The starting design was a nanobody of 121 residues, modelled against the bacterial divalent-cation tolerance protein CutA with all three binding loops and part of its framework in contact. Residues are numbered sequentially along each chain, not by an antibody scheme.

Target: MTDFRVCLVTLPDREIARKIAENIVSSKLCACANLIPGLESIYTWQGKVETNSEILMVIKTQQACVAALDARIRELHPYSVYEFVVLPVLYGNSDYLKWIKESTS

Starting design: EVQLVESGGGLVQPGRSLTLSCAASGFTISGWLLTWYRQAPGKQRELVAFIVGGNAIYADSVKGRFTISRDNAKNSIYLQMNSLRPEDTALYYCAATDRTTDNVRSVKYYWGQGTQVTVSS

In silico complex, binder last:
């Protein structure tokens, strides 16, 4: 297992999502944030199945940045209970992982 | 009832300044996410700026020229617009969403009616 992480965040508004992504990248809290439109979220809330259109943000960073990244997302996110889920990177192209480390240092 | 009422729009010459105001009623703006949007005729609505938790974030097109602020005592949000350009001509909307309640995935936006800003010589 590497020291690199992929973080998943869902957001309701494309324009706020873009500004959050720019903020975390420029602050070196992550190397990259991909914004994927066209997400259809299906979930149960208050006893009913709901559908919502959202933006998926896929963040590439290192473990050392995760706590600060989460705190920054909490400050800016439109939801009071926001999705921030962290996945380990088991393997990655070595030049790519080096770039992530350089971009977050 | 949550209401947002914008004011301060008008016709101004390029390079001049204008201050927009948004008076909020039916809620206390403290803790809320507060936003200015704008929409020019025939274009999609675009973000201008938002303010939350002491952080102010701006669209690239207005950064350095516009300042978003709030006055909790007056329950009002402001947009200071300096160095105005013809491209800033739009209907400007104030918007707000409550971050103070337990609100998973269900974000309700409250919108004002808008105030027109026209920048021309």
């Amino acid at each position: 297992m590497t020291d690199f992480r992929v973080c998943l965040v869902t957001l309701p508004d494309r324009e706020i999502a873009r500004k959050i992504a720019e903020n975390i990248v420029s602050s070196k809290l992550c190397a990259c944030a991909n914004l994927i439109p066209g997400l259809e979220s299906i979930y149960t809330w208050q006893g009913k199945v709901e559908t919502n259109s959202e933006i998926l943000m896929v963040i590439k960073t290192q473990q050392a940045c995760v706590a600060a990244l989460d705190a920054r997302i909490r400050e800016l996110h439109p939801y009071s209970v926001y999705e921030f889920v962290v996945l380990p990177v088991l393997y990655g192209n070595s030049d790519y992982l080096k770039w992530i480390k350089e971009s977050t240092s | 009832e949550v209401q947002l009422v914008e004011s301060g729009g008008g016709l101004v010459q390029p390079g001049r300044s204008l201050t927009l105001s948004c008076a909020a009623s039916g809620f206390t703006i403290s803790g809320w996410l507060l936003t200015w949007y704008r929409q020019a005729p025939g274009k999609q609505r675009e973000l201008v700026a938002f303010i939350v938790g002491g952080n102010a974030i701006y669209a690239d097109s207005v950064k350095g020229r516009f300042t978003i602020s709030r006055d909790n005592a007056k329950n009002s949000i402001y947009l200071q617009m300096n160095s105005l350009r013809p491209e800033d001509t739009a209907l400007y909307y104030c918007a707000a969403t409550d971050r103070t309640t337990d609100n998973v995935r269900s974000v309700k936006y409250y919108w004002g009616q808008g105030t027109q800003v026209t920048v021309s010589s």

CDR2 and the neighbouring framework lay against target helices, at E15, I16, K19 and L76, while L33 of CDR1 rested on target P78. CDR3 followed the target loop from H77 to V81 and reached the strands bearing Y43, W45 and E54. All structures and effects on binding were evaluated by computation, and none was measured.

When R105N was introduced into CDR3, the predicted complex was tighter. The arginine had formed salt bridges with target E54 and E83, hydrogen-bonded to T10 and lain against Y43 and Y79. Asparagine kept the Y43 contact and a backbone bond to target N52, and hydrogen-bonded to E54. Nearby, binder N103 gained a main-chain bond with target V81, so the shorter residue may have let the loop settle enough to outweigh the lost salt bridges. This mutant became the template, the best design so far and the basis for further edits.

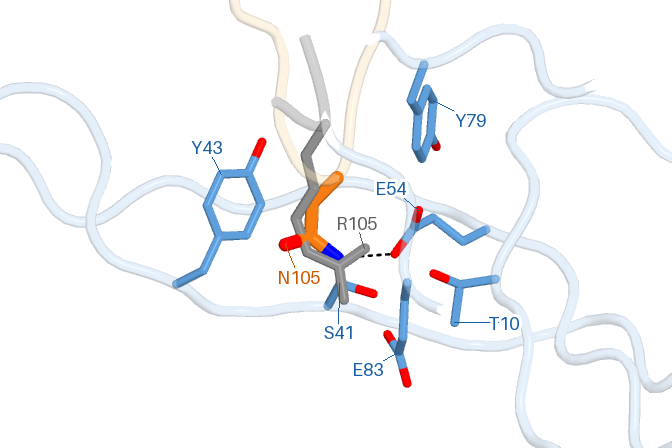
R105N beside target Y43, E54 and E83, with the old side chain gray, the new one orange and target residues blue. The close-ups each come from a single predicted structure, whose polar contacts are dashed; the description keeps to bonds found in a majority of the models.

N103L was computed to be unfavorable for binding, and the template stayed. Leucine preserved the backbone bonds to target S80 and V81 and added packing on W45. However, binder N105 exchanged its contacts with target Y43 and N52 for a main-chain bond with V81, suggesting that the loop had shifted at a net cost.

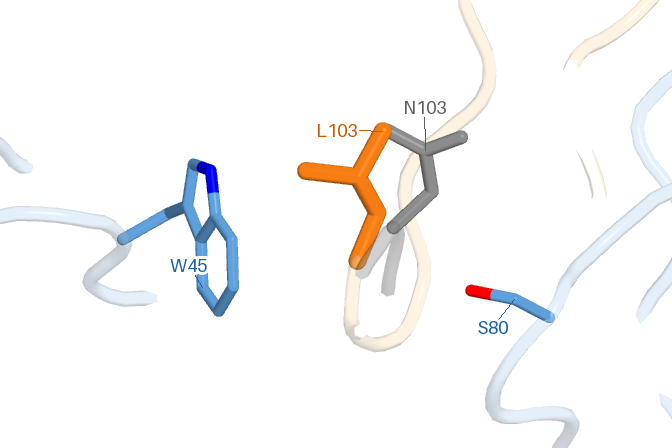
N103L beside target W45 and S80.

R99A probably impaired binding severely, according to the prediction. This CDR3 arginine had hydrogen-bonded to the backbone of target R74, E75 and H77 and leaned on P78. Backbone carbonyls at the end of a helix suit a positively charged donor, which alanine cannot supply. The mutant could not be placed reliably on the target and was dropped.

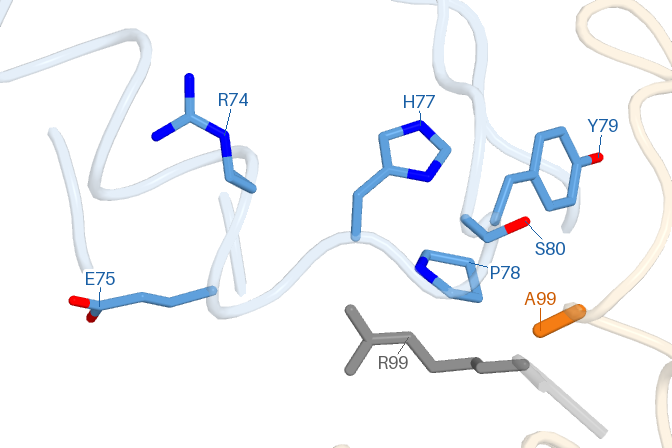
R99A beside target R74, E75, H77 and P78.

I57F gave a better predicted binder and became the template. In CDR2, isoleucine had touched only target K19, whereas phenylalanine also reached N23 and L76, its broad ring apparently spanning the neighbouring helices. Binder L33 also gained packing on target I16, and binder N55 a hydrogen bond to target E75.

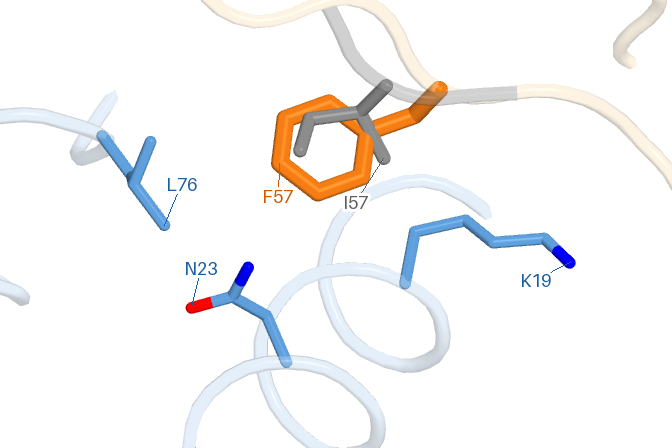
I57F beside target K19, N23 and L76.

With D102T in CDR3, the modelled complex was weaker, and aspartate was retained. Both side chains lay against target W45, so the contacts did not explain the loss.

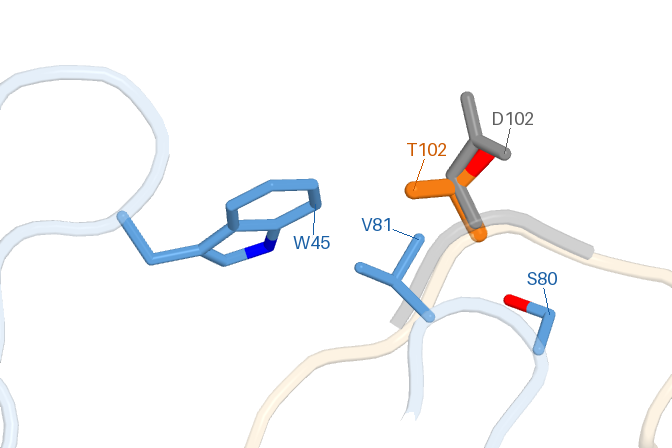
D102T beside target W45, S80 and V81.

The predicted effect of R99K was unfavorable, so arginine stayed. Lysine kept the charge and the bonds to the backbone of target R74, E75 and H77, and added packing on H77. Further along, however, hydrogen bonds were lost from binder N103 to the target S80 backbone and from binder N105 to target E54. Lysine may have supported the loop less well than arginine's flat guanidinium group did.

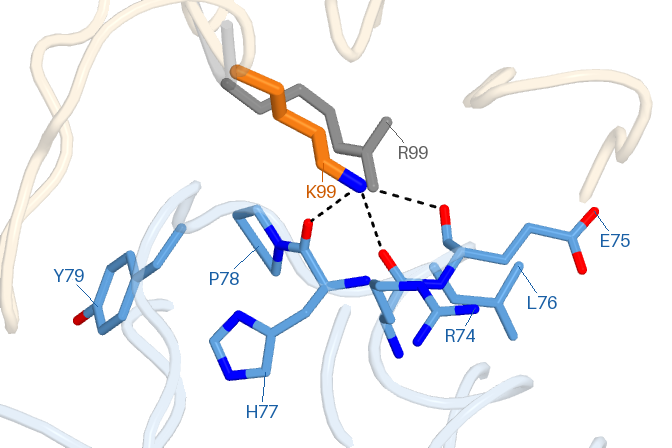
R99K beside target R74, E75, H77 and P78.

S106W was expected to impair binding and was set aside. Like serine, tryptophan at this CDR3 position only grazed target Y43, N52 and Y79. Binder N103 lost its bond to the target S80 backbone, and binder N105 its bond to target E54, as though the bulky ring disturbed the loop without finding a surface of its own.

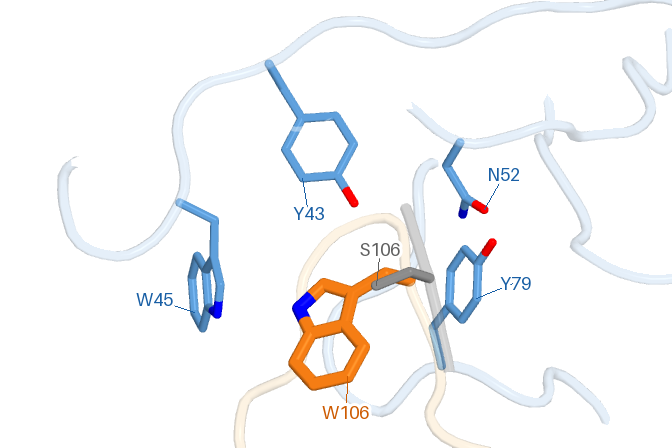
S106W beside target Y43, N52 and Y79.

N103P made a far worse binder in the prediction and was discarded. Asparagine had bonded to target S80 and V81 through its backbone, and to S80 through its side chain too. Proline lacks an amide hydrogen and restricts the main chain, which could disrupt that pairing, although the mutant's position was too uncertain to show it.

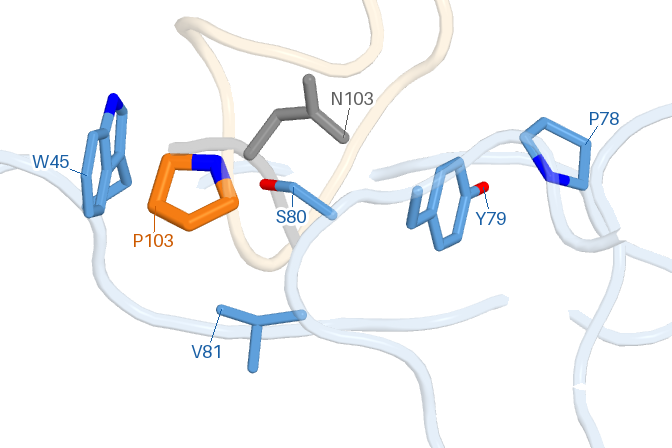
N103P beside target Y79, S80 and V81.

When N105H was introduced, the computed complex tightened, and this mutant became the template. Histidine kept the packing on target Y43 and E54, the hydrogen bond to E54 and the backbone bond to N52, while a backbone bond to Y79 disappeared. No new contact accounted for the gain, though a polar ring may fit against tyrosine better than an amide while still satisfying glutamate.

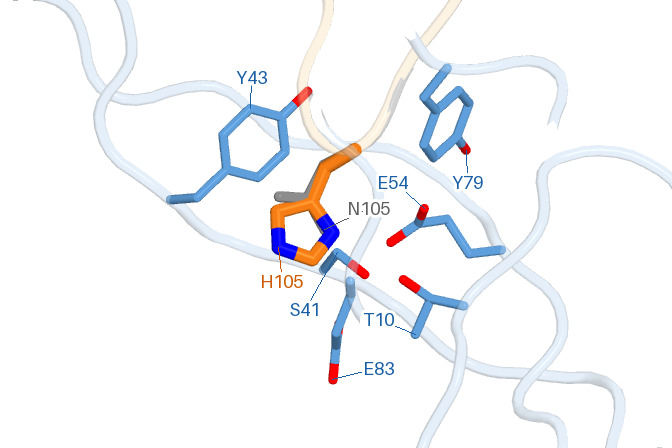
N105H beside target Y43, E54 and Y79.

V52M was strongly unfavorable in the model and was not kept. Both residues at this CDR2 position rested on target L76, and the only other change was added packing of binder R99 on target H77. The contacts left so large a loss unexplained; perhaps the site suited a compact, branched side chain better than a long, flexible one.

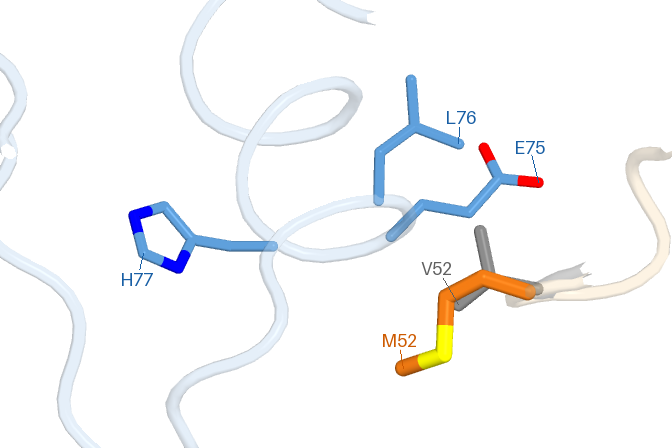
V52M beside target E75, L76 and H77.

H105V was predicted to impair binding greatly, and histidine remained. The contacts with target Y43, N52 and E54 vanished, valine found no lasting partner, and binder D102 came off target W45. A small nonpolar side chain presumably could not engage the glutamate as arginine, asparagine and histidine all had.

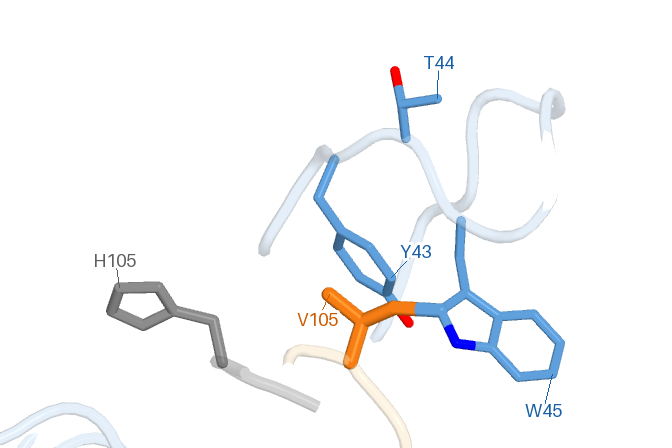
H105V near target Y43, T44 and W45, with the old binder laid onto the new pose.

S106Q brought no appreciable change in predicted binding, and the template kept its serine. Where serine had only skimmed the target, glutamine lay on W45 and hydrogen-bonded to E50. Binder D102 lost its own contact with target W45, so gain and loss may have cancelled.

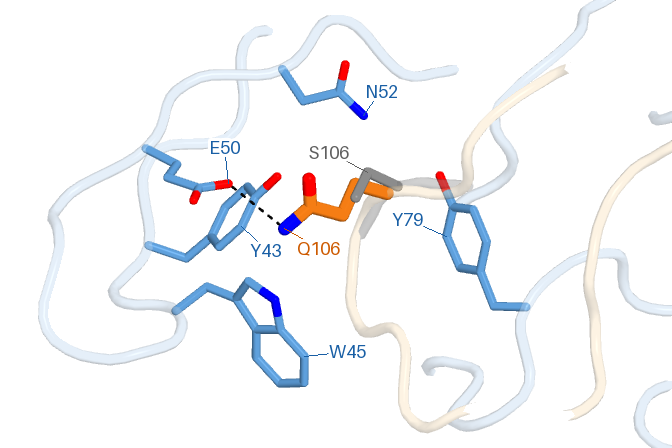
S106Q beside target W45 and E50.

With F57L, the modelled complex was weaker, and phenylalanine stayed. Leucine reached the same target residues, K19, N23 and L76, but binder R99 lost its packing on target P78. The aromatic ring probably covered this patch more fully than either leucine or the original isoleucine.

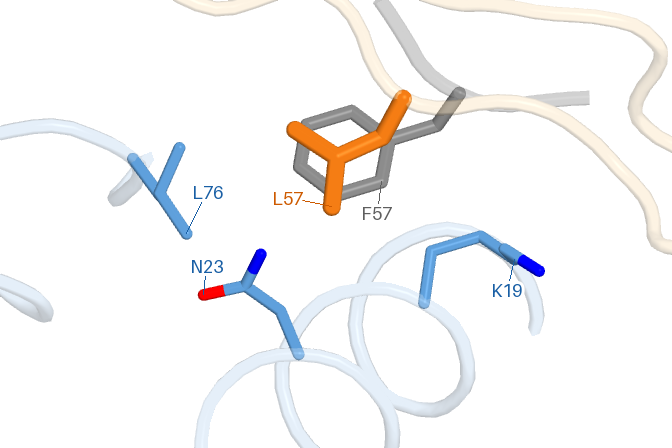
F57L beside target K19, N23 and L76.

L33D was computed to be highly unfavorable and was dropped. Leucine in CDR1 had sat against target P78, whereas aspartate scarcely reached H77 or P78. Binder R99 also left that proline, and framework L47 traded its backbone bond to target E15 for packing on I16. A short, charged side chain appeared to be a poor cover for the nonpolar proline ring.

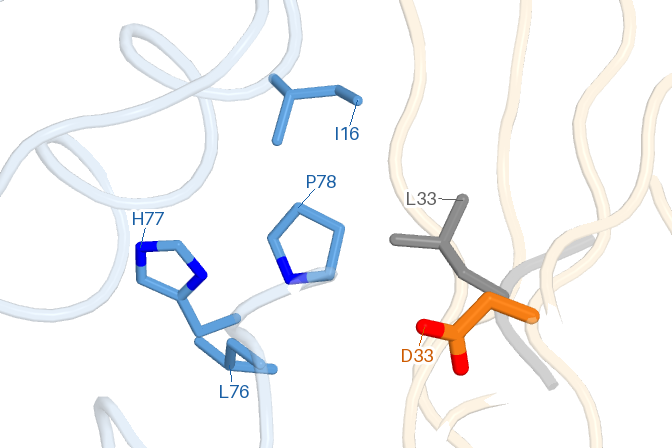
L33D beside target I16, H77 and P78.

N103H probably made little difference to binding, as modelled, and was not adopted. Histidine kept the backbone bond to target S80 but exchanged the Y79 packing and V81 bond for packing on W45 and a hydrogen bond to E50. Binder D102 gained contact with target V81, and binder H105 a backbone bond to target Y79. The contacts seemed to have been redistributed without net benefit.

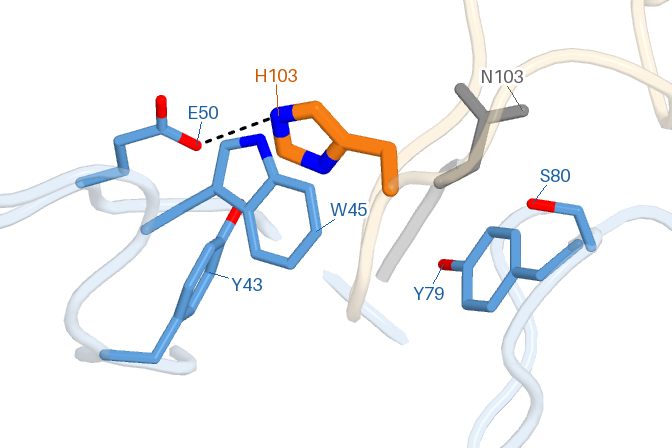
N103H beside target W45, E50, Y79 and S80.

R99Y yielded a much worse predicted binder, with no dependable placement on the target, and the template stood. Tyrosine is large and can donate a hydrogen bond, but its neutral hydroxyl presumably could not replace arginine's hold on the backbone of target R74, E75 and H77.

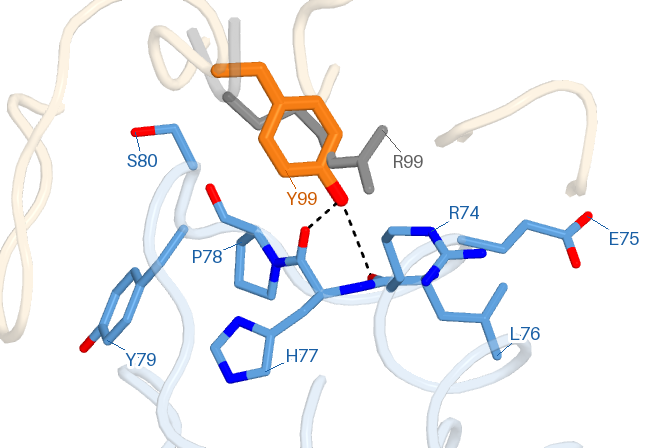
R99Y beside target R74, E75, H77 and P78.

When R99V was introduced, the predicted complex was far weaker, and arginine was again retained. The mutant's position was too uncertain to assign contacts. Like alanine, valine lacks the reach and the donors to bond to the target backbone around R74, the likely cause of the loss.

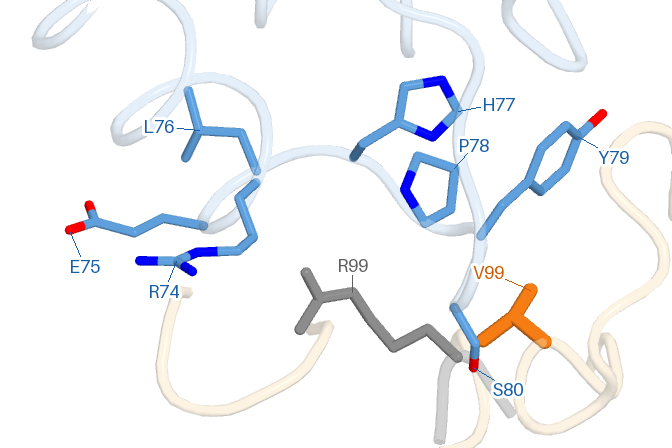
R99V beside target R74, E75, H77 and P78.

N103Q had essentially no computed effect, and asparagine stayed. Glutamine preserved the backbone bonds to target S80 and V81 and gave up the packing on Y79, while binder D102 picked up target V81. Another polar amide was apparently enough at a position that bonded mostly through its main chain.

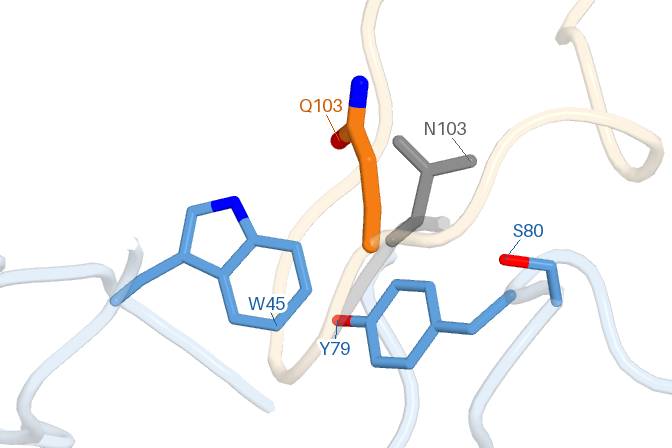
N103Q beside target W45, Y79 and S80.

The best design of the series was I57F+R105H relative to the start. It was predicted to bind far better than the starting design, and its interface was modelled with confidence.

Final design: EVQLVESGGGLVQPGRSLTLSCAASGFTISGWLLTWYRQAPGKQRELVAFIVGGNAFYADSVKGRFTISRDNAKNSIYLQMNSLRPEDTALYYCAATDRTTDNVHSVKYYWGQGTQVTVSS

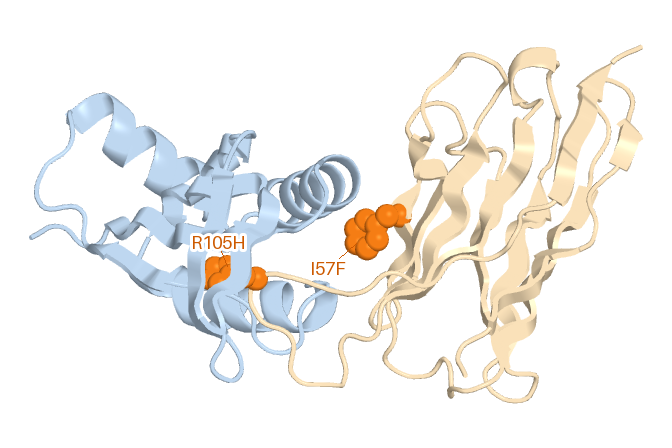
The final complex, with the target pale blue, the binder pale orange and the side chains that differ from the start as orange spheres.

Against CutA, the predictions favored arginine at binder position 99, bonded to the target backbone at R74, E75 and H77; even lysine fell short. At binder position 105 they favored a polar side chain able to lie on target Y43 and bond to E54, with histidine ahead of asparagine and asparagine ahead of arginine. The preferred nonpolar contacts were binder L33 on target P78, a compact V52 on target L76, and an aromatic F57 across target K19, N23 and L76.

Within CDR3, position 103 accepted the polar residues asparagine, glutamine and histidine, position 106 accepted serine or glutamine, and aspartate was preferred to threonine at 102. The predictions argued against leucine at 103 and tryptophan at 106, and most strongly against an uncharged residue at 99, proline at 103, valine at 105, methionine at 52 and aspartate at 33.